Designing a minibinder for glycerol-3-phosphate cytidylyltransferase

The target is glycerol-3-phosphate cytidylyltransferase, a bacterial enzyme.

Target sequence: MINTPLKEIRVGITFSAFDLLHAGHIKMLEDAKRQCDYLICGLQTDPTLDRPEKNKPVQTVVERYIQLKGCKYVDQIVPYATEQDLEDVLRSFKIDVRIVGDEYREKEFTGRQYCEEQGIQLYFNSRDHRFSSSGLRRIVAEKSEQ

Starting minibinder, 71 residues: DEEIRLFAKYILKDNRIMFEQADADTLKYAEKYYDRMKDYIRREAGEDEIDELEKDFKEFDKLLEEVKKKQ

Co-folded model of the target and the binder:
Amino acid sequence: MINTPLKEIRVGITFSAFDLLHAGHIKMLEDAKRQCDYLICGLQTDPTLDRPEKNKPVQTVVERYIQLKGCKYVDQIVPYATEQDLEDVLRSFKIDVRIVGDEYREKEFTGRQYCEEQGIQLYFNSRDHRFSSSGLRRIVAEKSEQ
Amino acid sequence: DEEIRLFAKYILKDNRIMFEQADADTLKYAEKYYDRMKDYIRREAGEDEIDELEKDFKEFDKLLEEVKKKQ
Repeated sequence: MINTPLKEIRVGITFSAFDLLHAGHIKMLEDAKRQCDYLICGLQTDPTLDRPEKNKPVQTVVERYIQLKGCKYVDQIVPYATEQDLEDVLRSFKIDVRIVGDEYREKEFTGRQYCEEQGIQLYFNSRDHRFSSSGLRRIVAEKSEQ
Repeated sequence: DEEIRLFAKYILKDNRIMFEQADADTLKYAEKYYDRMKDYIRREAGEDEIDELEKDFKEFDKLLEEVKKKQ
């Protein structure tokens, strides 16, 4: 057995509600895990706390936690309630890369400036539009009407 | 009720490593985050869950004090 030197661990982080976990989430998490050795997922408990215009998640935070923990790409789950919590979570780990949806490439989002100032890589991953929570909800509604 | 207590147990257990591996720079933010998360959990818990939650929090707070002594 070859004695391998300690490898520097790259830590990645991504934030989402992960509601109605579906194939699109799994593909995004797979891509995120390719950017790091250890992937932390910030699990948003209730997006309406800071953004009242958003919809409350369909699933409870416990259900979403359990489902996310079952994903093999996820190494740690850190729940957060507010944008201030997100800011403090970013500062609670030595983070090498933050994975953000590609739609945010040209937008402001919580913690962007901190990541840029600290040299944390921003990796913008593509979404496969074939898989979405809204699409699933629509299919279920159509089938229930039959 | 029991669901939020289960959530608290998962979080405390799964994120213990964050504090065990913290240094001075990360620890202060981890503590701020943890205090706010405890408050969130308390607000979501029912009266039946509070006593057991506070026991769980005391155990984790003890870990934090041990980590601080090493800093």

The target's site includes helical residues such as Val62, Tyr65, Asp85 and Ser92, a strand from Gln76 to Tyr80, and loop residues such as Thr60, Phe93 and Lys94. The binder meets it with its first two helices and the loop between them.

Structures and outcomes alike are computed, so every statement about binding is a prediction rather than a measurement. Each mutant is made from the current lead, the best design so far, and compared with it. All substitutions are in the binder.

Q: What does p.Arg36Ser do to the starting design?

A: Predicted affinity rises sharply, and this mutant becomes the current lead. Arg36, in helix 2, forms salt bridges with the target's Asp85 and Asp88, whereas serine hydrogen-bonds to Asp85. The binder's Lys32 also comes to rest against target Asp88, and its Tyr40 against target Ala81. A small side chain may let the helix settle closer, outweighing the lost charge pairing.

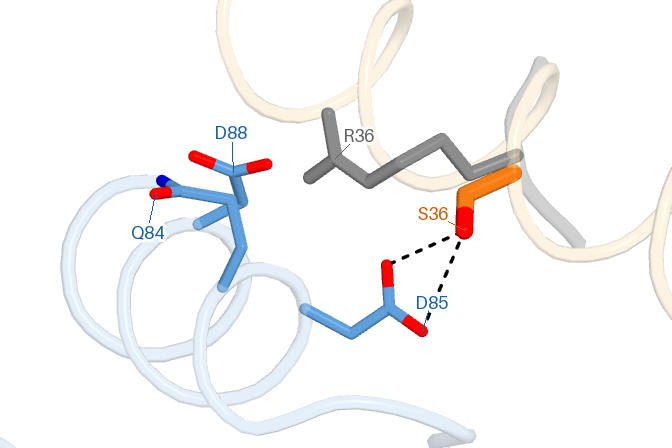
The p.Arg36Ser substitution beside target Gln84, Asp85 and Asp88, with the old side chain gray, the new one orange and target residues blue. Each close-up shows one of several predicted models, with close polar atoms joined by dashes; only those that persist from model to model count as bonds in the text.

Q: How does p.Met18Ala fare?

A: It ranks far worse. Met18, in helix 1, lies against the target's Ser92 and Phe93, and alanine reaches only Phe93. The long, nonpolar methionine probably fills space that a methyl group leaves empty.

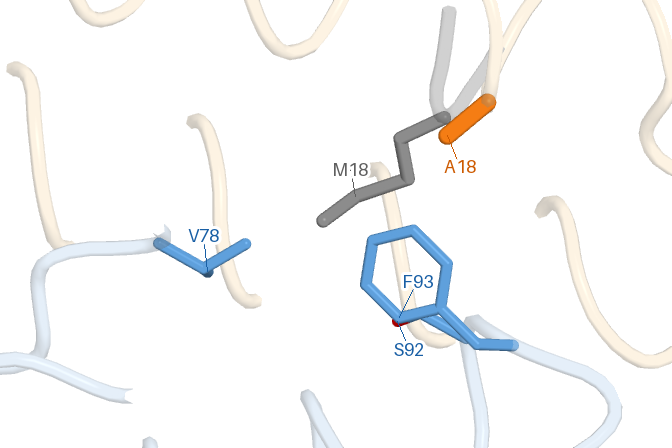
The p.Met18Ala substitution with target Val78, Ser92 and Phe93.

Q: What happens with p.Ser36Thr?

A: The predicted effect is strongly negative. Serine hydrogen-bonds to target Asp85, but with threonine the complex cannot be modelled reliably, so there are no new contacts to compare. Threonine keeps the hydroxyl, and its branching methyl may crowd the site or suit the helix less well.

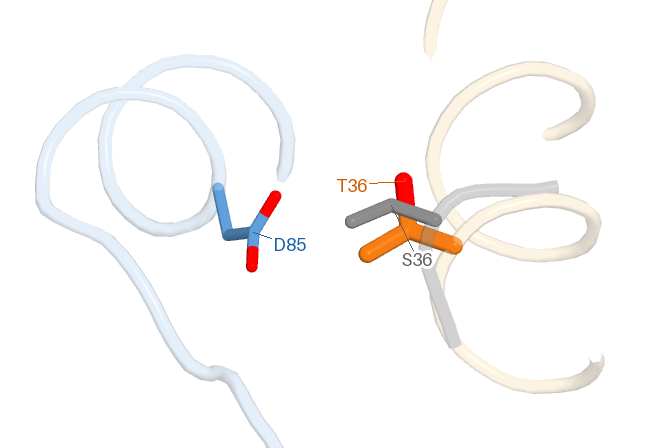
The p.Ser36Thr substitution with target Asp85.

Q: What is the effect of p.Tyr40Val?

A: Predicted affinity falls steeply. Tyr40, in helix 2, rests on the target's Thr45 and Ala81, while valine only grazes Ala81. It seems too short to cover the surface that the aromatic ring spans.

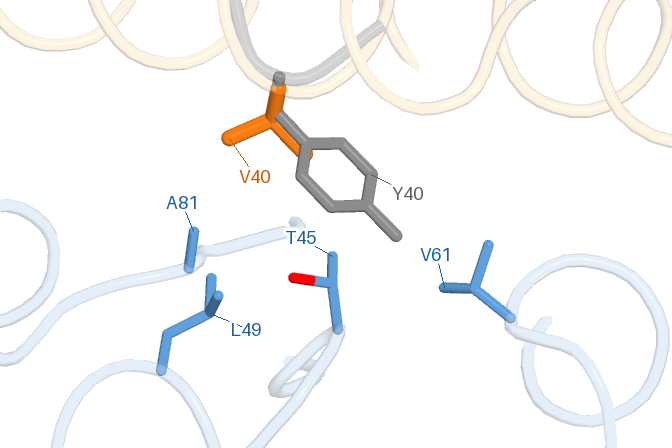
The p.Tyr40Val substitution with target Thr45, Leu49, Val61 and Ala81.

Q: How does p.Glu3Asp compare?

A: It ranks about the same and is not kept. Glu3, early in helix 1, hydrogen-bonds to target Thr60 and touches Val62. The shorter aspartate keeps only the Val62 contact, suggesting that the hydrogen bond contributes little.

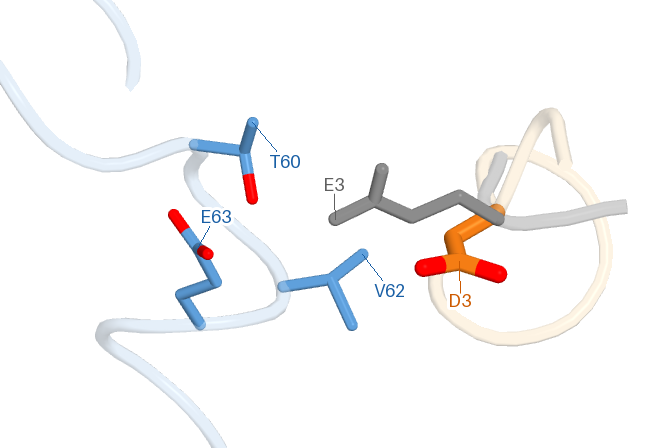
The p.Glu3Asp substitution with target Thr60, Val62 and Glu63.

Q: What follows from p.Asp14Ala?

A: Predicted affinity increases, and the substitution joins the current lead. Asp14, in helix 1, has a hydrogen bond to target Tyr65 and a salt bridge with Lys69. Alanine gives up both and sits against target Val78. Perhaps those bonds fail to repay the cost of drawing a carboxylate out of water beside a nonpolar patch.

Other contacts rearrange too. The binder's Leu6 and Tyr10 gain target Val62, its Phe7 trades Val62 for Thr45, and its Tyr33 and Met37 lose their packing against Pro79.

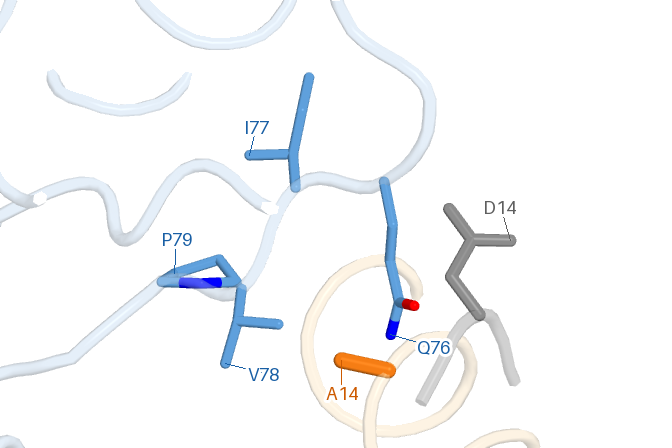
The p.Asp14Ala substitution with target Gln76, Ile77, Val78 and Pro79, the old binder laid onto the new pose.

Q: What does p.Met18Ala do in this new background?

A: It is again expected to hurt, plainly though less severely, and is dropped. Alanine keeps target Phe93 but loses Ser92, and the binder's Met37 loses contact with target Ala81. A penalty in both backgrounds supports the idea that position 18 needs methionine's reach.

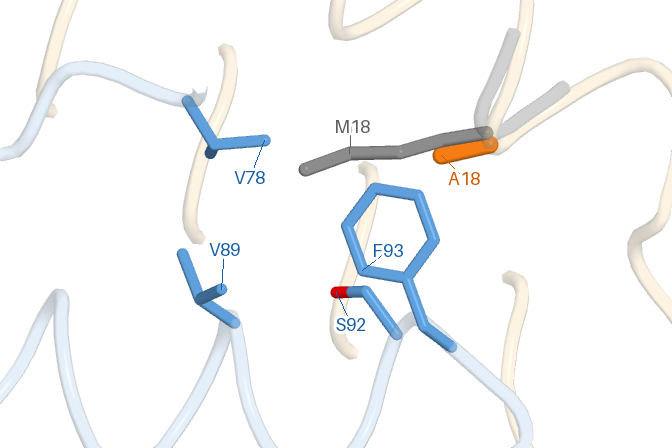
The p.Met18Ala substitution with target Val78, Val89, Ser92 and Phe93.

Q: How does p.Glu2Asn + p.Ile11Val + p.Tyr29Gly turn out?

A: This mutant ranks better, and all three substitutions pass into the current lead. Position 2, just before helix 1, has no lasting target contact in either form. In helix 1, Val11 meets target Pro79 as isoleucine does. In helix 2, Tyr29 lies against target Asp88 and Arg91, whereas Gly29 makes a backbone hydrogen bond to Ser92.

The binder's loop gains a salt bridge from Asp25 to target Lys94 and a contact from Thr26 to Phe93, while its Met37 loses target Ala81. Removing the ring may allow a closer approach, but no substitution is tested alone, so none can take the credit.

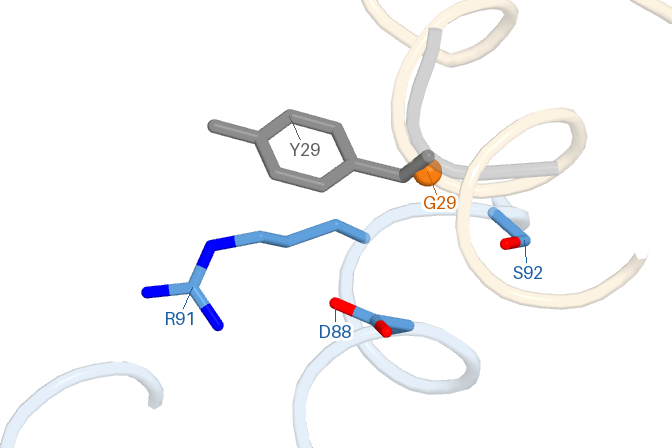
The p.Tyr29Gly substitution with target Asp88, Arg91 and Ser92.

Q: Where does p.Ser36Gln rank?

A: It ranks far worse than the current lead. Glutamine loses serine's hydrogen bond to target Asp85 and merely brushes Gln84, Asp85 and Asp88. With arginine and threonine also well behind serine, the position appears to suit a small, unbranched hydrogen-bond donor.

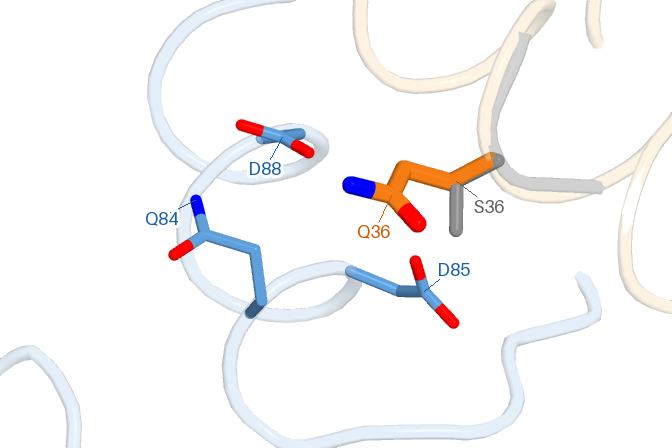
The p.Ser36Gln substitution with target Gln84, Asp85 and Asp88.

Q: What comes of p.Ile17Val?

A: Predicted affinity is essentially unchanged, so isoleucine stays. Either side chain, projecting from helix 1, rests against target Gln76. Isoleucine's extra carbon seems to add little.

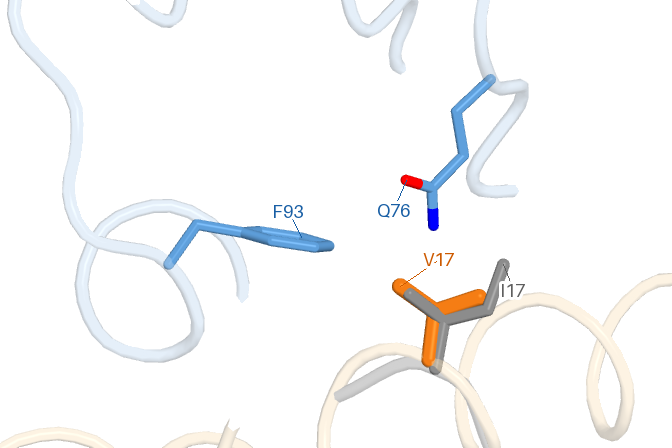
The p.Ile17Val substitution with target Gln76 and Phe93.

Q: What is the outcome of p.Met18Phe?

A: Predicted affinity decreases greatly. Phenylalanine keeps methionine's contacts with target Ser92 and Phe93 and adds Val78, so the contacts alone do not explain the loss. Since alanine also does poorly, shape probably matters: a flexible chain may fit where a methyl is too small and a rigid ring too bulky.

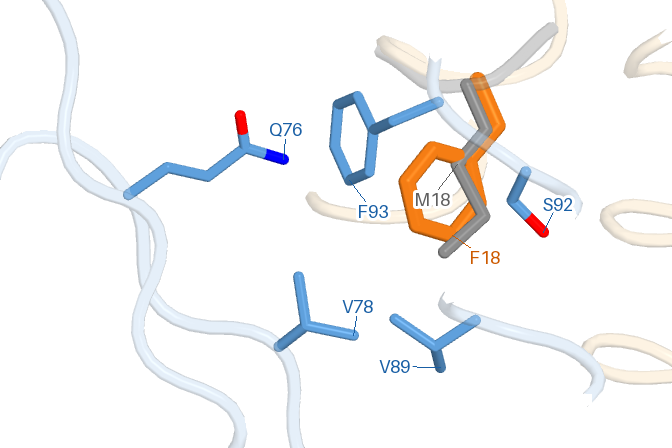
The p.Met18Phe substitution with target Gln76, Val78, Val89, Ser92 and Phe93.

Q: How does the design respond to p.Lys13Leu?

A: The predicted effect is neutral, and the current lead stands. Lys13, in helix 1, sits near the target's equally positive Lys69. Leucine removes that pairing but makes only a glancing contact with target Tyr65. Any repulsion is probably weak, perhaps because water screens the charges.

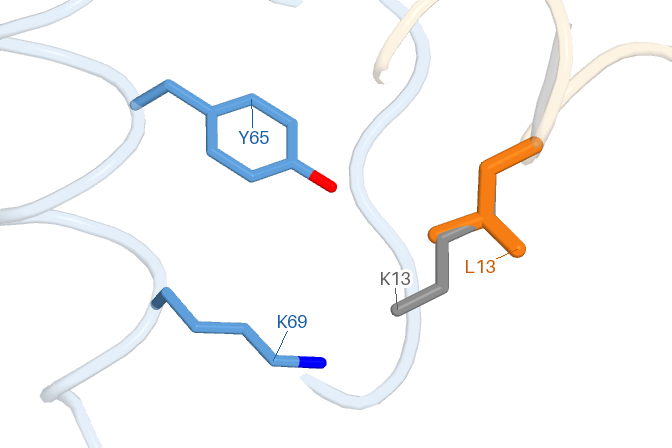
The p.Lys13Leu substitution with target Tyr65 and Lys69.

Q: What does p.Phe7Ala + p.Tyr10Arg + p.Met37Tyr do?

A: The combination is expected to hurt badly. In the current lead, Phe7 in helix 1 covers target Thr45, Val61 and Pro79, and Tyr10 lies along Val62 and Tyr65. Met37, in helix 2, meets target Tyr80. The mutant has no dependable modelled placement. Lost aromatic packing, a new charge or crowding at position 37 could each contribute, and they cannot be separated here.

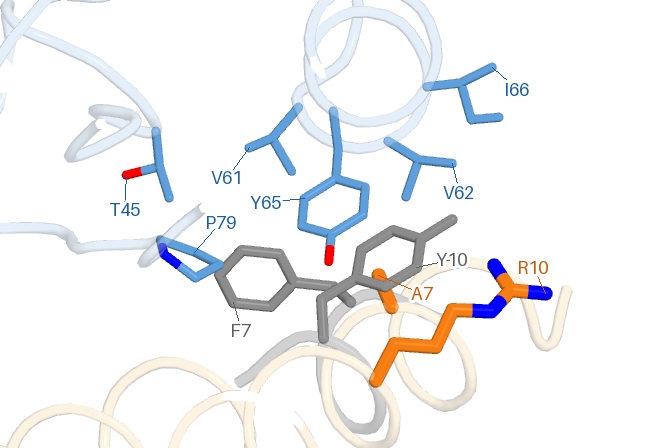
The p.Tyr10Arg and p.Phe7Ala substitutions with target Thr45, Val61, Val62, Tyr65, Ile66 and Pro79, the mutant laid onto the earlier design's pose.

Q: How does p.Gln21Trp perform?

A: Predicted affinity holds about level, and the substitution is not adopted. Gln21, late in helix 1, only skims target Phe93, while tryptophan lies against both Tyr38 and Phe93. The binder's Asp25 and Thr26 also gain packing against target Lys94 and Arg91, respectively. The contacts do not show why this extra surface brings no benefit.

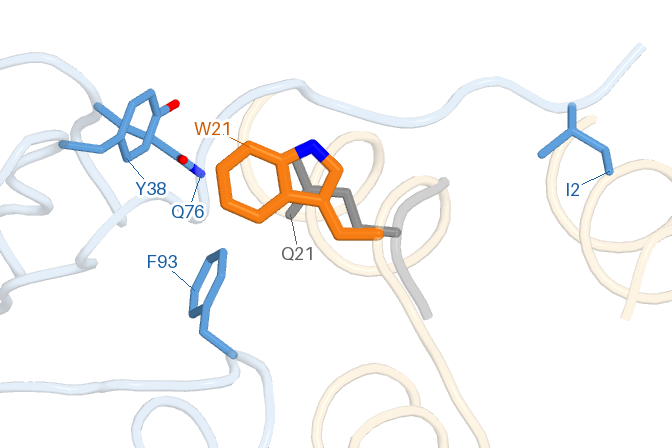
The p.Gln21Trp substitution with target Ile2, Tyr38, Gln76 and Phe93.

Q: What results from p.Tyr10Glu?

A: Predicted affinity falls, so tyrosine stays. Its ring lies against target Val62 and Tyr65. Glutamate loses Val62, hydrogen-bonds to Tyr65 and touches Pro79, and the binder shifts position. Its Glu3 leaves target Thr60 and gains Ile66, its Ile4 gains Val62, and its Leu6 moves from Val62 to Tyr65. This largely nonpolar patch probably suits a ring better than a charge.

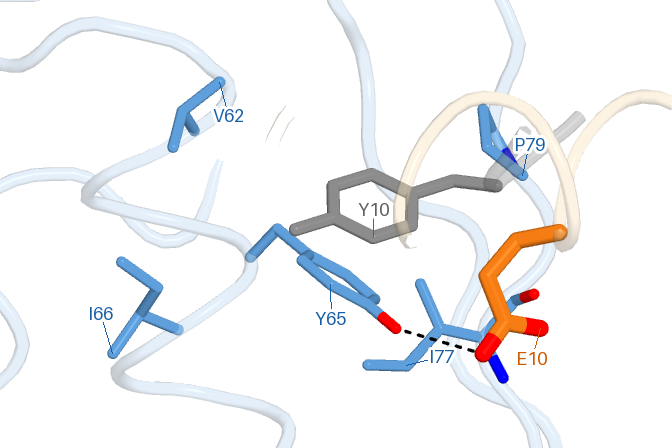
The p.Tyr10Glu substitution with target Val62, Tyr65, Ile66, Ile77 and Pro79.

Q: What about p.Glu3Trp + p.Gln21Val + p.Ala30Leu?

A: The predicted effect is heavily negative. In the current lead, Glu3 contacts target Thr60 and Val62, Gln21 grazes Phe93, and Ala30 in helix 2 makes a backbone hydrogen bond to Ser92. The mutant's arrangement on the target is too uncertain to read. Leucine might obstruct the close backbone approach, or tryptophan might crowd the start of helix 1, but the blame cannot be assigned.

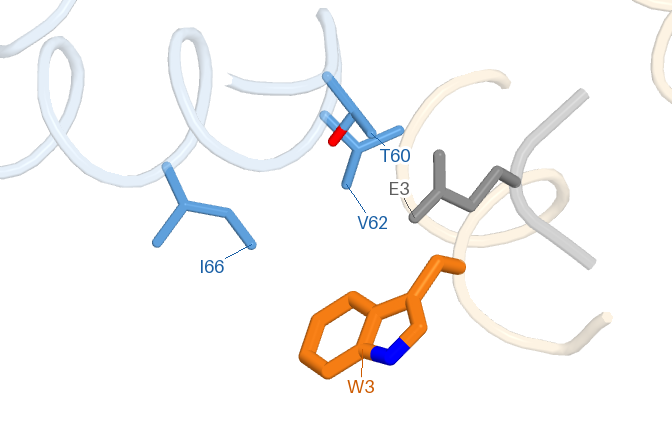
The p.Glu3Trp substitution with target Thr60, Val62 and Ile66.

Q: How does p.Met37Gln affect the design?

A: It ranks worse and is set aside. Methionine lies against target Tyr80, whereas glutamine hydrogen-bonds to Asp85 instead, and the binder's Met18 gains target Val78. The new interactions apparently do not make up for the lost nonpolar contact with the ring.

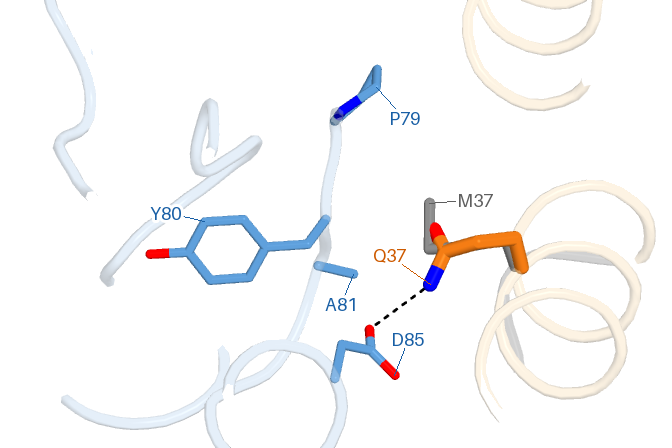
The p.Met37Gln substitution with target Pro79, Tyr80, Ala81 and Asp85.

The best design overall carries p.Glu2Asn + p.Ile11Val + p.Asp14Ala + p.Tyr29Gly + p.Arg36Ser. It ranks far better than the start, and its interface is predicted with confidence.

Final sequence: DNEIRLFAKYVLKANRIMFEQADADTLKGAEKYYDSMKDYIRREAGEDEIDELEKDFKEFDKLLEEVKKKQ

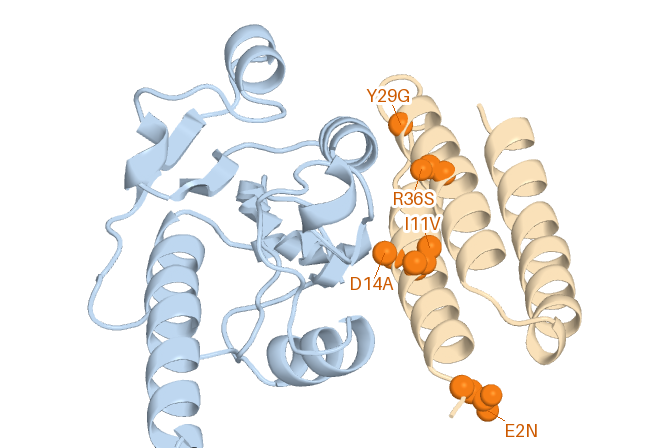
The whole final complex, with the target pale blue, the binder pale orange and side chains that differ from the start as orange spheres.

For this target, the predictions favor well-fitted nonpolar side chains, with small residues at selected points between them. On binder helix 1, they prefer tyrosine at 10 against target Val62 and Tyr65, alanine at 14 against Val78, and methionine at 18 against Ser92 and Phe93. On helix 2, they prefer serine at 36 facing target Asp85, methionine at 37 against Tyr80, and tyrosine at 40 over Thr45 and Ala81.

Other features of the modelled interface are not tested in isolation. The binder's Phe7 and Tyr33 lay rings against the target's strand, its Gly29 and Ala30 bring backbone to target Ser92, and its Asp23 and Asp25 pair with target Lys94. Binder positions 3, 13, 17 and 21 each tolerate the one substitution tried alone.

The predictions argue against enlarging Ser36, shrinking Tyr40, giving position 18 a methyl or a ring, putting an acid at 10 or 14, and replacing Met37 with a polar amide. Here, a salt bridge or an extra contact is expected to matter less than a side chain that fits its space.